The chemical problem on this MarR-family transcriptional regulator from Balneolaceae was a mixed surface: arginines beside an exposed phenylalanine on the strands, a tyrosine and aliphatic side chains on a helix, and a polar loop nearby. An 86-residue minibinder had to cover the greasy parts while accommodating the charges.

Target: MSTATATATDQNIWQELRDNICETEVWLRTTLKDFLEEYGITQQQFNILRILRDANNEPMSTKEIKAKMIDKNSDASRLVDRLVDKELVRKRQSPEDGRLIQVFINYEGIKLLAKIDDKLHELDDQFELLSEDEAEQLNALLEKVRV

Starting binder: SKELARNLKELIKTTKEFMKLEAKKGDKASIKDLDNYLFDNVSFAAKGLAVEFRFFIVARHPGDKISIKKLSRILSEFQKEVEARL

This is the structural model for those sequences.
């Protein structure tokens, strides 16, 4: 009756797809966490620093930061406060609306990003096991299922 | 845009003020001190452009100290790049 595929026969192909996506996400999240531990920040804090870098000369409120986060359930205000405590960002009230708080990356935050970016390509080594054609196809398929 | 041009003018003026103050102390300045000076002394509207300028510096200069001469050159390069966007 049962074989090594018994658990696989308990799943249809769509359930297997969900399981593989979830397992891959867990693997990637753990890999990023381990990588970022050397730099003393969490993945969500790193994501905020990248959002601030990508905004260029546009100031960002915590609401705008939250809108750009991959994890929409994140508490952007609390995460920003942690980055302020680490002296990687600064907050400033808008002169036009004192309730609107803008977030600015500072020099130490910029240096930390540059240091991480210098080594960030090492995470891509795992994905380079795929050909460029395979990666392009996978990206398209993943986007298709989120429509 | 008119706002970008105004913010650039303010950033250049404020950076030149910093360079003048630091030149009295020696030929090198701390980039961290520049960061703090710009954050404290540019208007709110110009703070974003000032952040962009610090990214521009970090991309072109390793280390925490920079000569006033090199900082002046990098500022001029930044000015030209921003003006190309106007």
């Amino acid at each position: 009756m049962s074989t090594a595929t018994a658990t696989a026969t308990d799943q249809n192909i769509w359930q297997e797809l969900r399981d593989n996506i979830c397992e891959t996400e867990v693997w990637l999240r753990t890999t990023l966490k381990d990588f970022l531990e050397e730099y003393g920040i969490t993945q969500q804090q790193f994501n905020i620093l990248r959002i601030l870098r990508d905004a260029n000369n546009e100031p960002m409120s915590t609401k705008e930061i939250k809108a750009k986060m991959i994890d929409k359930n994140s508490d952007a205000s609390r995460l920003v406060d942690r980055l302020v405590d680490k002296e990687l960002v600064r907050k400033r009230q808008s002169p036009e609306d004192g309730r609107l708080i803008q977030v600015f990356i500072n020099y130490e935050g910029i240096k930390l990003l540059a240091k991480i970016d210098d080594k960030l390509h090492e995470l891509d080594d795992q994905f380079e096991l795929l050909s460029e054609d395979e990666a392009e196809q996978l990206n398209a398929l993943l986007e298709k299922v989120r429509v | 845009s008119k706002e970008l041009a105004r913010n650039l003018k303010e950033l250049i003026k404020t950076t030149k003020e910093f360079m003048k103050l630091e030149a009295k102390k020696g030929d090198k300045a701390s980039i961290k001190d520049l960061d703090n000076y710009l954050f404290d002394n540019v208007s709110f509207a110009a703070k974003g452009l000032a952040v962009e300028f610090r990214f521009f510096i970090v991309a072109r200069h390793p280390g925490d100290k920079i000569s006033i001469k090199k900082l002046s050159r990098i500022l001029s390069e930044f000015q030209k790049e921003v003006e190309a966007r106007l």

All structures and effects were computed, and none was measured experimentally. Swapped residues are always the binder's and their contact partners the target's. The baseline is the best design so far.

## Variant 1

In p.Ile31Val/p.Lys47Arg/p.Glu52Lys/p.Phe55Leu, Ile31 had touched Tyr107, Lys47 Phe104 (near Arg92), Glu52 Asn57, and Phe55 a pocket of Arg53, Ile105, Ile110 and Leu113. This binder was predicted to engage the target far less tightly than the baseline. No reliable pose emerged; shrinking two hydrophobic contacts may have contributed.

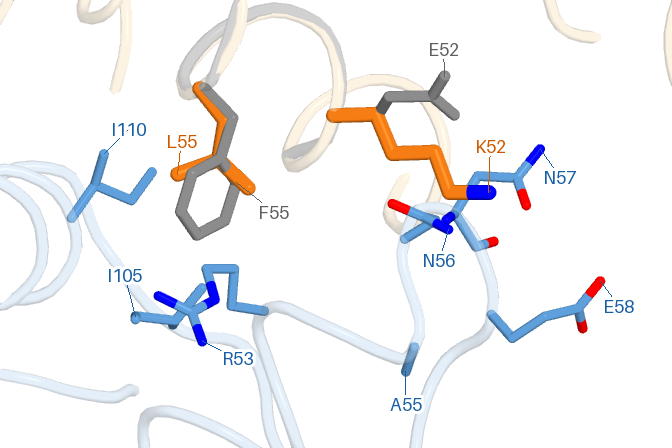
p.Phe55Leu/p.Glu52Lys overlaid on the baseline pose near target Arg53, Asn57 and Ile110, with old side chains gray, new ones orange and target residues blue. Dashes in these pictures mark polar contacts in a single prediction; some don't hold up in repeat predictions, and the text doesn't count them.

## Variant 2

p.Ile12Val/p.Gly48Ala changed a helix 1 residue without steady contacts and a helix 3 glycine grazing Asn57 and Phe104. Introducing them kept predicted affinity about level, and the baseline stayed. Ala48 reached Asn57 and Glu58, suggesting room for a side chain.

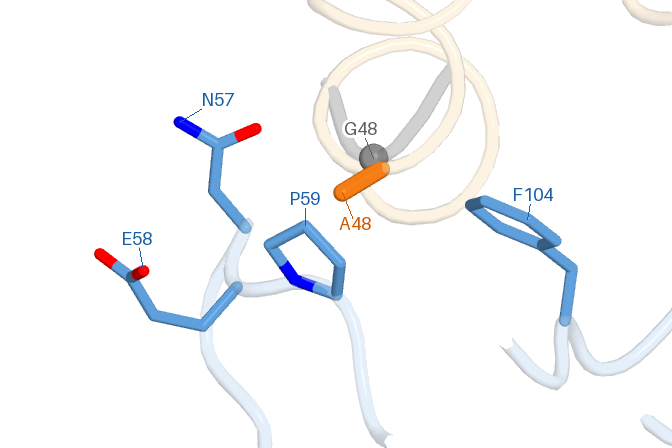
p.Gly48Ala with target Asn57, Glu58, Pro59 and Phe104.

## Variant 3

In p.Glu22Ala/p.Phe39Trp, Glu22 had lacked steady contacts, while Phe39 on helix 2 lay against Arg90, Arg92 and Phe104. The variant was predicted to bind more strongly and became the baseline. Trp39 kept those partners, and binder Glu52 gained a hydrogen bond to Asn57. Indole's broad, electron-rich face plausibly suited the arginines, though neither swap was tested alone.

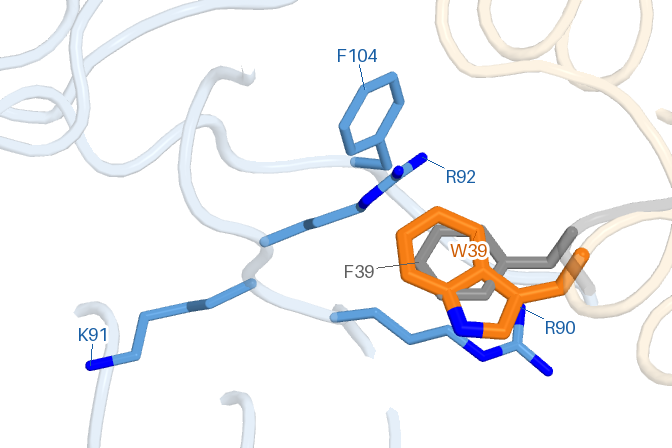
p.Phe39Trp with target Arg90, Lys91, Arg92 and Phe104.

## Variant 4

p.Asp35Ser/p.Asn36Trp/p.Gly48His/p.Phe55Trp altered Gly48, the pocket-filling Phe55 and two polar contacts: Asp35 had salt-bridged Arg90 and hydrogen-bonded Tyr107's backbone, and Asn36 had hydrogen-bonded Arg90. The predicted effect was strongly unfavorable, leaving no dependable pose. Removing both of Arg90's polar partners was one possible cause.

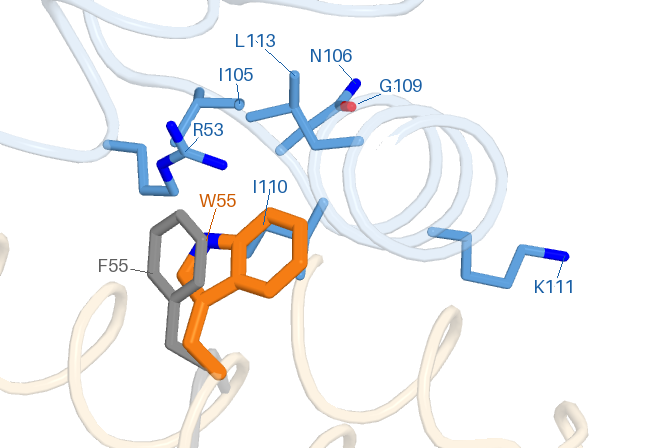
p.Phe55Trp overlaid on the baseline pose near target Arg53, Ile105, Ile110 and Leu113.

## Variant 5

Before p.Phe44Trp/p.Glu52Lys, Phe44 on helix 3 had nestled among Arg92, Ser94, Pro95, Gln102 and Phe104, and Glu52 had hydrogen-bonded Asn57. Modelled binding was far weaker than the baseline's. Trp44 added Gln93 and Lys52 bonded to Asn56 instead, but binder Val51 lost Phe104, perhaps reflecting a shifted helix.

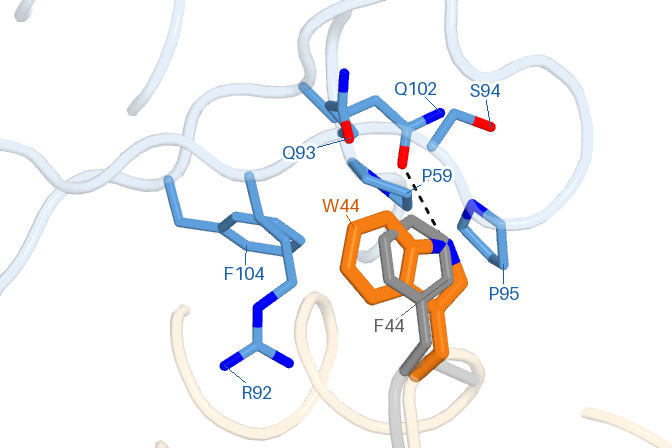
p.Phe44Trp with target Arg92, Gln93, Pro95 and Phe104.

## Variant 6

p.Glu52Asp/p.Phe55Tyr shortened Asn57's partner and added a hydroxyl to the ring touching Arg53, Ile105 and Ile110. These swaps sharply lowered predicted affinity, and the pose became uncertain. Burying a hydroxyl beside isoleucines may have been costly, or aspartate may have fallen short.

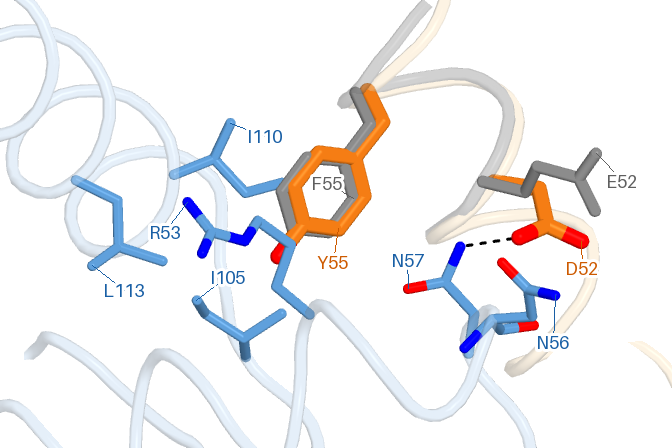
p.Phe55Tyr/p.Glu52Asp with target Arg53, Asn57, Ile105 and Ile110.

## Variant 7

p.Ile31Leu/p.Lys32Arg/p.Asp35Arg/p.Arg85Gln replaced three helix 2 residues lining Tyr107, including Arg90's salt-bridge partner, plus Arg85, which grazed Asn57. The variant was expected to bind far less strongly and had no trustworthy pose. Arg35 would have set a positive charge against Arg90, a likely liability.

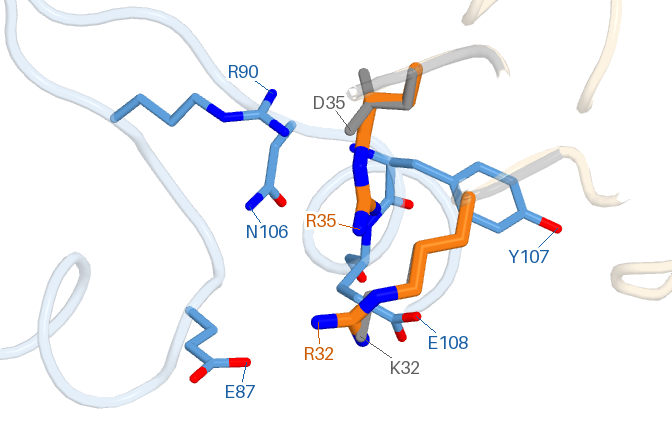
p.Asp35Arg/p.Lys32Arg overlaid on the baseline pose near target Arg90, Tyr107 and Glu108.

## Variant 8

p.Gly48Tyr put a large ring where glycine had just brushed Asn57 and Phe104. The computed effect was strongly unfavorable. With no reliable pose, contacts could not explain why tyrosine fared badly in this background.

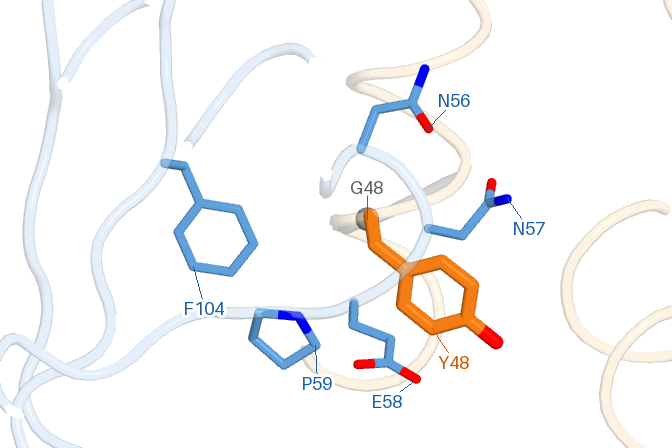
p.Gly48Tyr with target Asn57, Glu58, Pro59 and Phe104.

## Variant 9

In p.Val51Lys/p.Gly63Glu, Val51 had rested on Phe104, and the backbone of loop residue Gly63 had hydrogen-bonded Tyr107. Predicted engagement was far looser than the baseline's, without a settled pose. Charging a hydrophobic contact or constraining the loop could have been responsible.

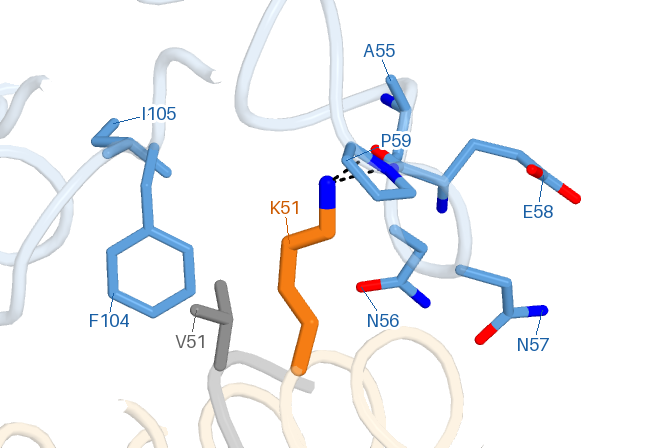
p.Val51Lys with target Asn57, Pro59 and Phe104.

## Variant 10

p.Lys47Gln/p.Gly48Tyr/p.Gly63Ser/p.Leu86Gln changed Lys47, which lay against Phe104 and the like-charged Arg92, both glycines just discussed, and the noncontacting Leu86. Introducing them raised predicted affinity, making this the baseline.

Gln47 kept Phe104 without the repulsion, Tyr48 covered Asn57, Glu58, Pro59 and Phe104, and Ser63 only grazed Tyr107. Binder Trp39 gained a backbone hydrogen bond to Arg92, and binder Arg54 reached Ile110. Since Tyr48 alone had fared badly, its value apparently depended on its companions, possibly neighboring Gln47.

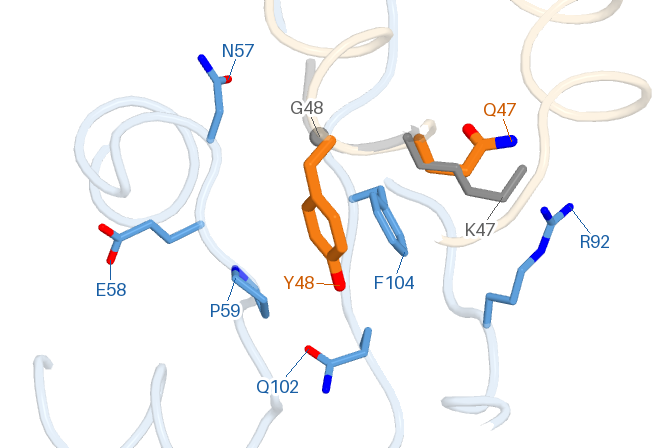
p.Gly48Tyr/p.Lys47Gln with target Asn57, Pro59, Arg92 and Phe104.

## Variant 11

p.Ile31Thr/p.Trp39Leu/p.Val42Leu/p.Phe55Leu altered Ile31 on Tyr107, Trp39 across Arg90 to Arg92 and Phe104, Val42 just touching Arg92, and Phe55 in its pocket. The variant was predicted to bind far less strongly, with no credible pose. Losing two aromatic faces probably cost too much packing.

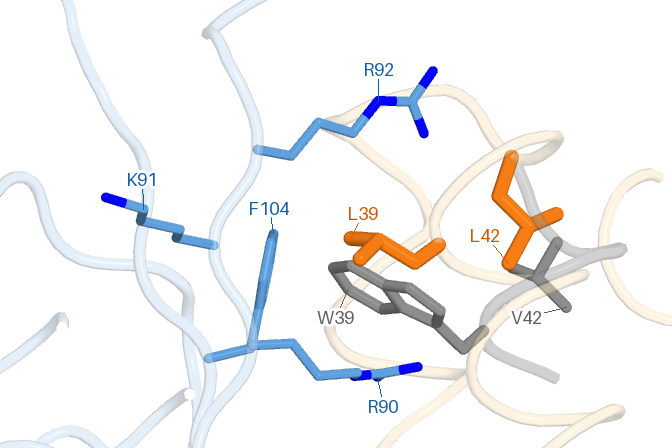
p.Trp39Leu/p.Val42Leu with target Arg90, Arg92 and Phe104.

## Variant 12

Before p.Val42Tyr/p.Gln47Thr, loop residue Val42 had skimmed Arg92 and Gln47 had touched Phe104. The modelled effect was strongly unfavorable. Tyr42 still only skimmed Arg92, Thr47 kept Phe104 and hydrogen-bonded Arg92, and binder Arg54 lost Ile110. These modest changes did not explain so large a drop.

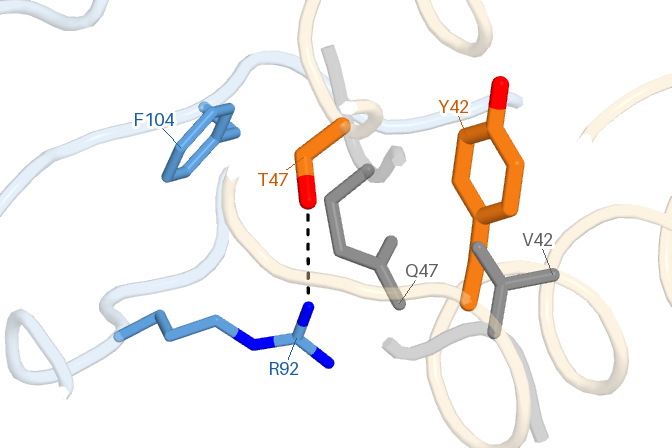
p.Gln47Thr/p.Val42Tyr with target Arg92 and Phe104.

## Variant 13

p.Ile31Val/p.Asp35Ile/p.Tyr48Asp/p.Val58Ala replaced Ile31 on Tyr107, Asp35 on Arg90 and Tyr107, Tyr48 on the target loop, and Val58 on Tyr107 and Ile110. This binder was predicted to engage far less tightly, and its placement was unreliable. Losing the salt bridge and putting an acid near Glu58 were both plausible penalties.

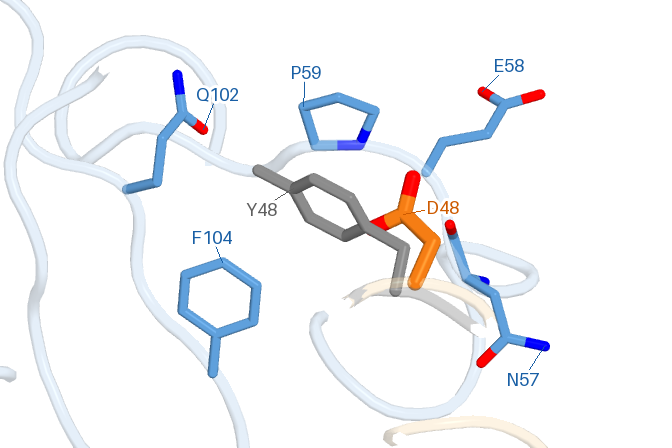
p.Tyr48Asp overlaid on the baseline pose near target Asn57, Glu58, Pro59 and Phe104.

## Variant 14

p.Ile31Val/p.Phe44Tyr/p.Glu52Ala/p.Ser63Phe changed Ile31 on Tyr107, Phe44 in its niche around Pro95, and Glu52 and Ser63, which grazed Asn57 and Tyr107 respectively. Together they greatly lowered predicted affinity. The new residues kept similar partners, though Tyr44 lost Gln93. Binder Tyr48 also lost Pro59 and binder Arg54 lost Ile110, hinting at a looser fit.

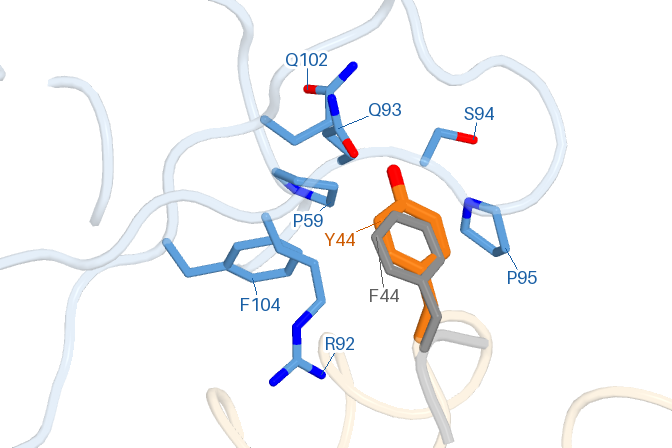
p.Phe44Tyr with target Arg92, Pro95, Gln102 and Phe104.

## Variant 15

p.Pro62Val replaced a loop proline that lightly touched Lys111. The variant was expected to bind less strongly. Val62 made no steady contact and binder Arg54 lost Ile110, so proline's rigidity may have helped position its surroundings.

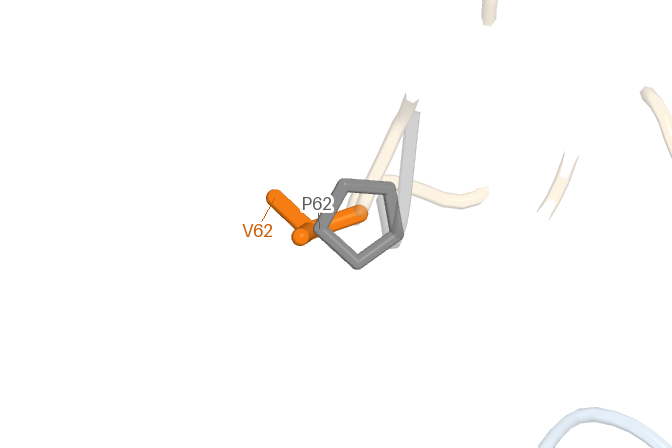
p.Pro62Val, with no target residue close enough to draw.

## Variant 16

p.Arg54Met replaced a helix 3 arginine that touched Ile110 and sat near the like-charged Arg90. The predicted effect was favorable, and this became the baseline. Met54 lay against Tyr107, and binder Phe55 regained Leu113. A neutral, flexible side chain probably relieved repulsion while suiting the aromatic surface.

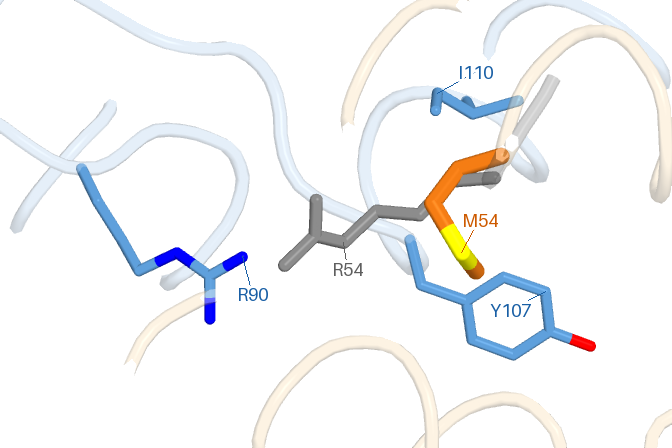
p.Arg54Met with target Arg90, Tyr107 and Ile110.

## Variant 17

p.Asp35Thr/p.Trp39Arg/p.Gln47Met/p.Met54Phe replaced Asp35 and Trp39, both on Arg90, along with Gln47 on Phe104 and Met54 on Tyr107. Predicted engagement was far weaker than the baseline's, with no convincing pose. Removing the acid while adding arginine among target arginines likely contributed.

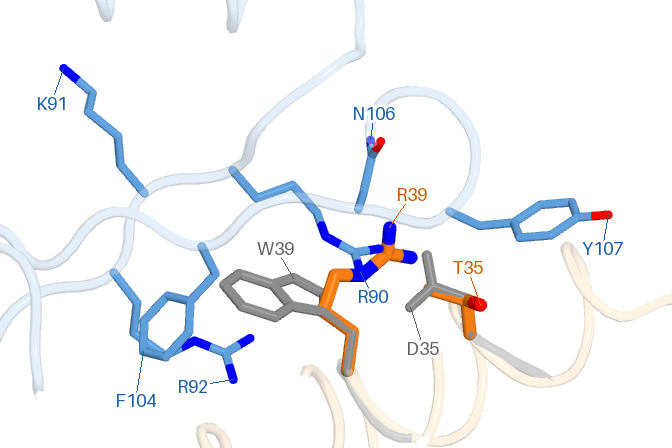
p.Trp39Arg/p.Asp35Thr overlaid on the baseline pose near target Arg90, Arg92 and Tyr107.

## What the predictions favored

Variant 16 was the overall best, carrying the swaps from variants 3 and 10 plus p.Arg54Met. It had a confidently modelled interface and far stronger predicted binding than the start.

Final binder: SKELARNLKELIKTTKEFMKLAAKKGDKASIKDLDNYLWDNVSFAAQYLAVEFMFFIVARHPSDKISIKKLSRILSEFQKEVEARQ

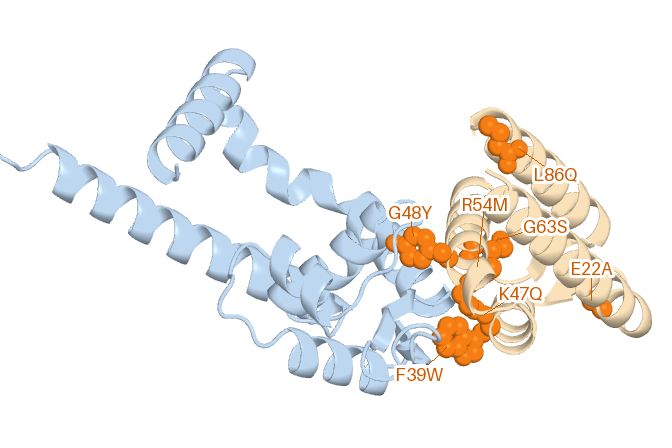
The final complex, with the target pale blue, the binder pale orange and changed side chains as orange spheres.

The predictions favored binder aromatics at four places: Trp39 over target Arg90 and Arg92, Phe44 beside Pro95, Phe55 against Ile105, Ile110 and Leu113, and, only with its companion swaps, Tyr48 on the Asn57 loop. Hydrophobic binder residues Ile31, Met54 and Val58 covered target Tyr107, while Val51 and neutral Gln47 met Phe104. Polar contacts completed the interface: binder Asp35 and Asn36 with target Arg90, Glu52 with Asn57, Lys32 with Glu108, and Asp64 with Tyr107 and Lys111.

The predictions argued against positive charge near target Arg90 and Arg92, replacing binder Asp35 or Pro62, and altering the rings of Phe44 or Phe55. Single swaps supported Met54 and Pro62 directly; most other preferences were inferred from combined changes.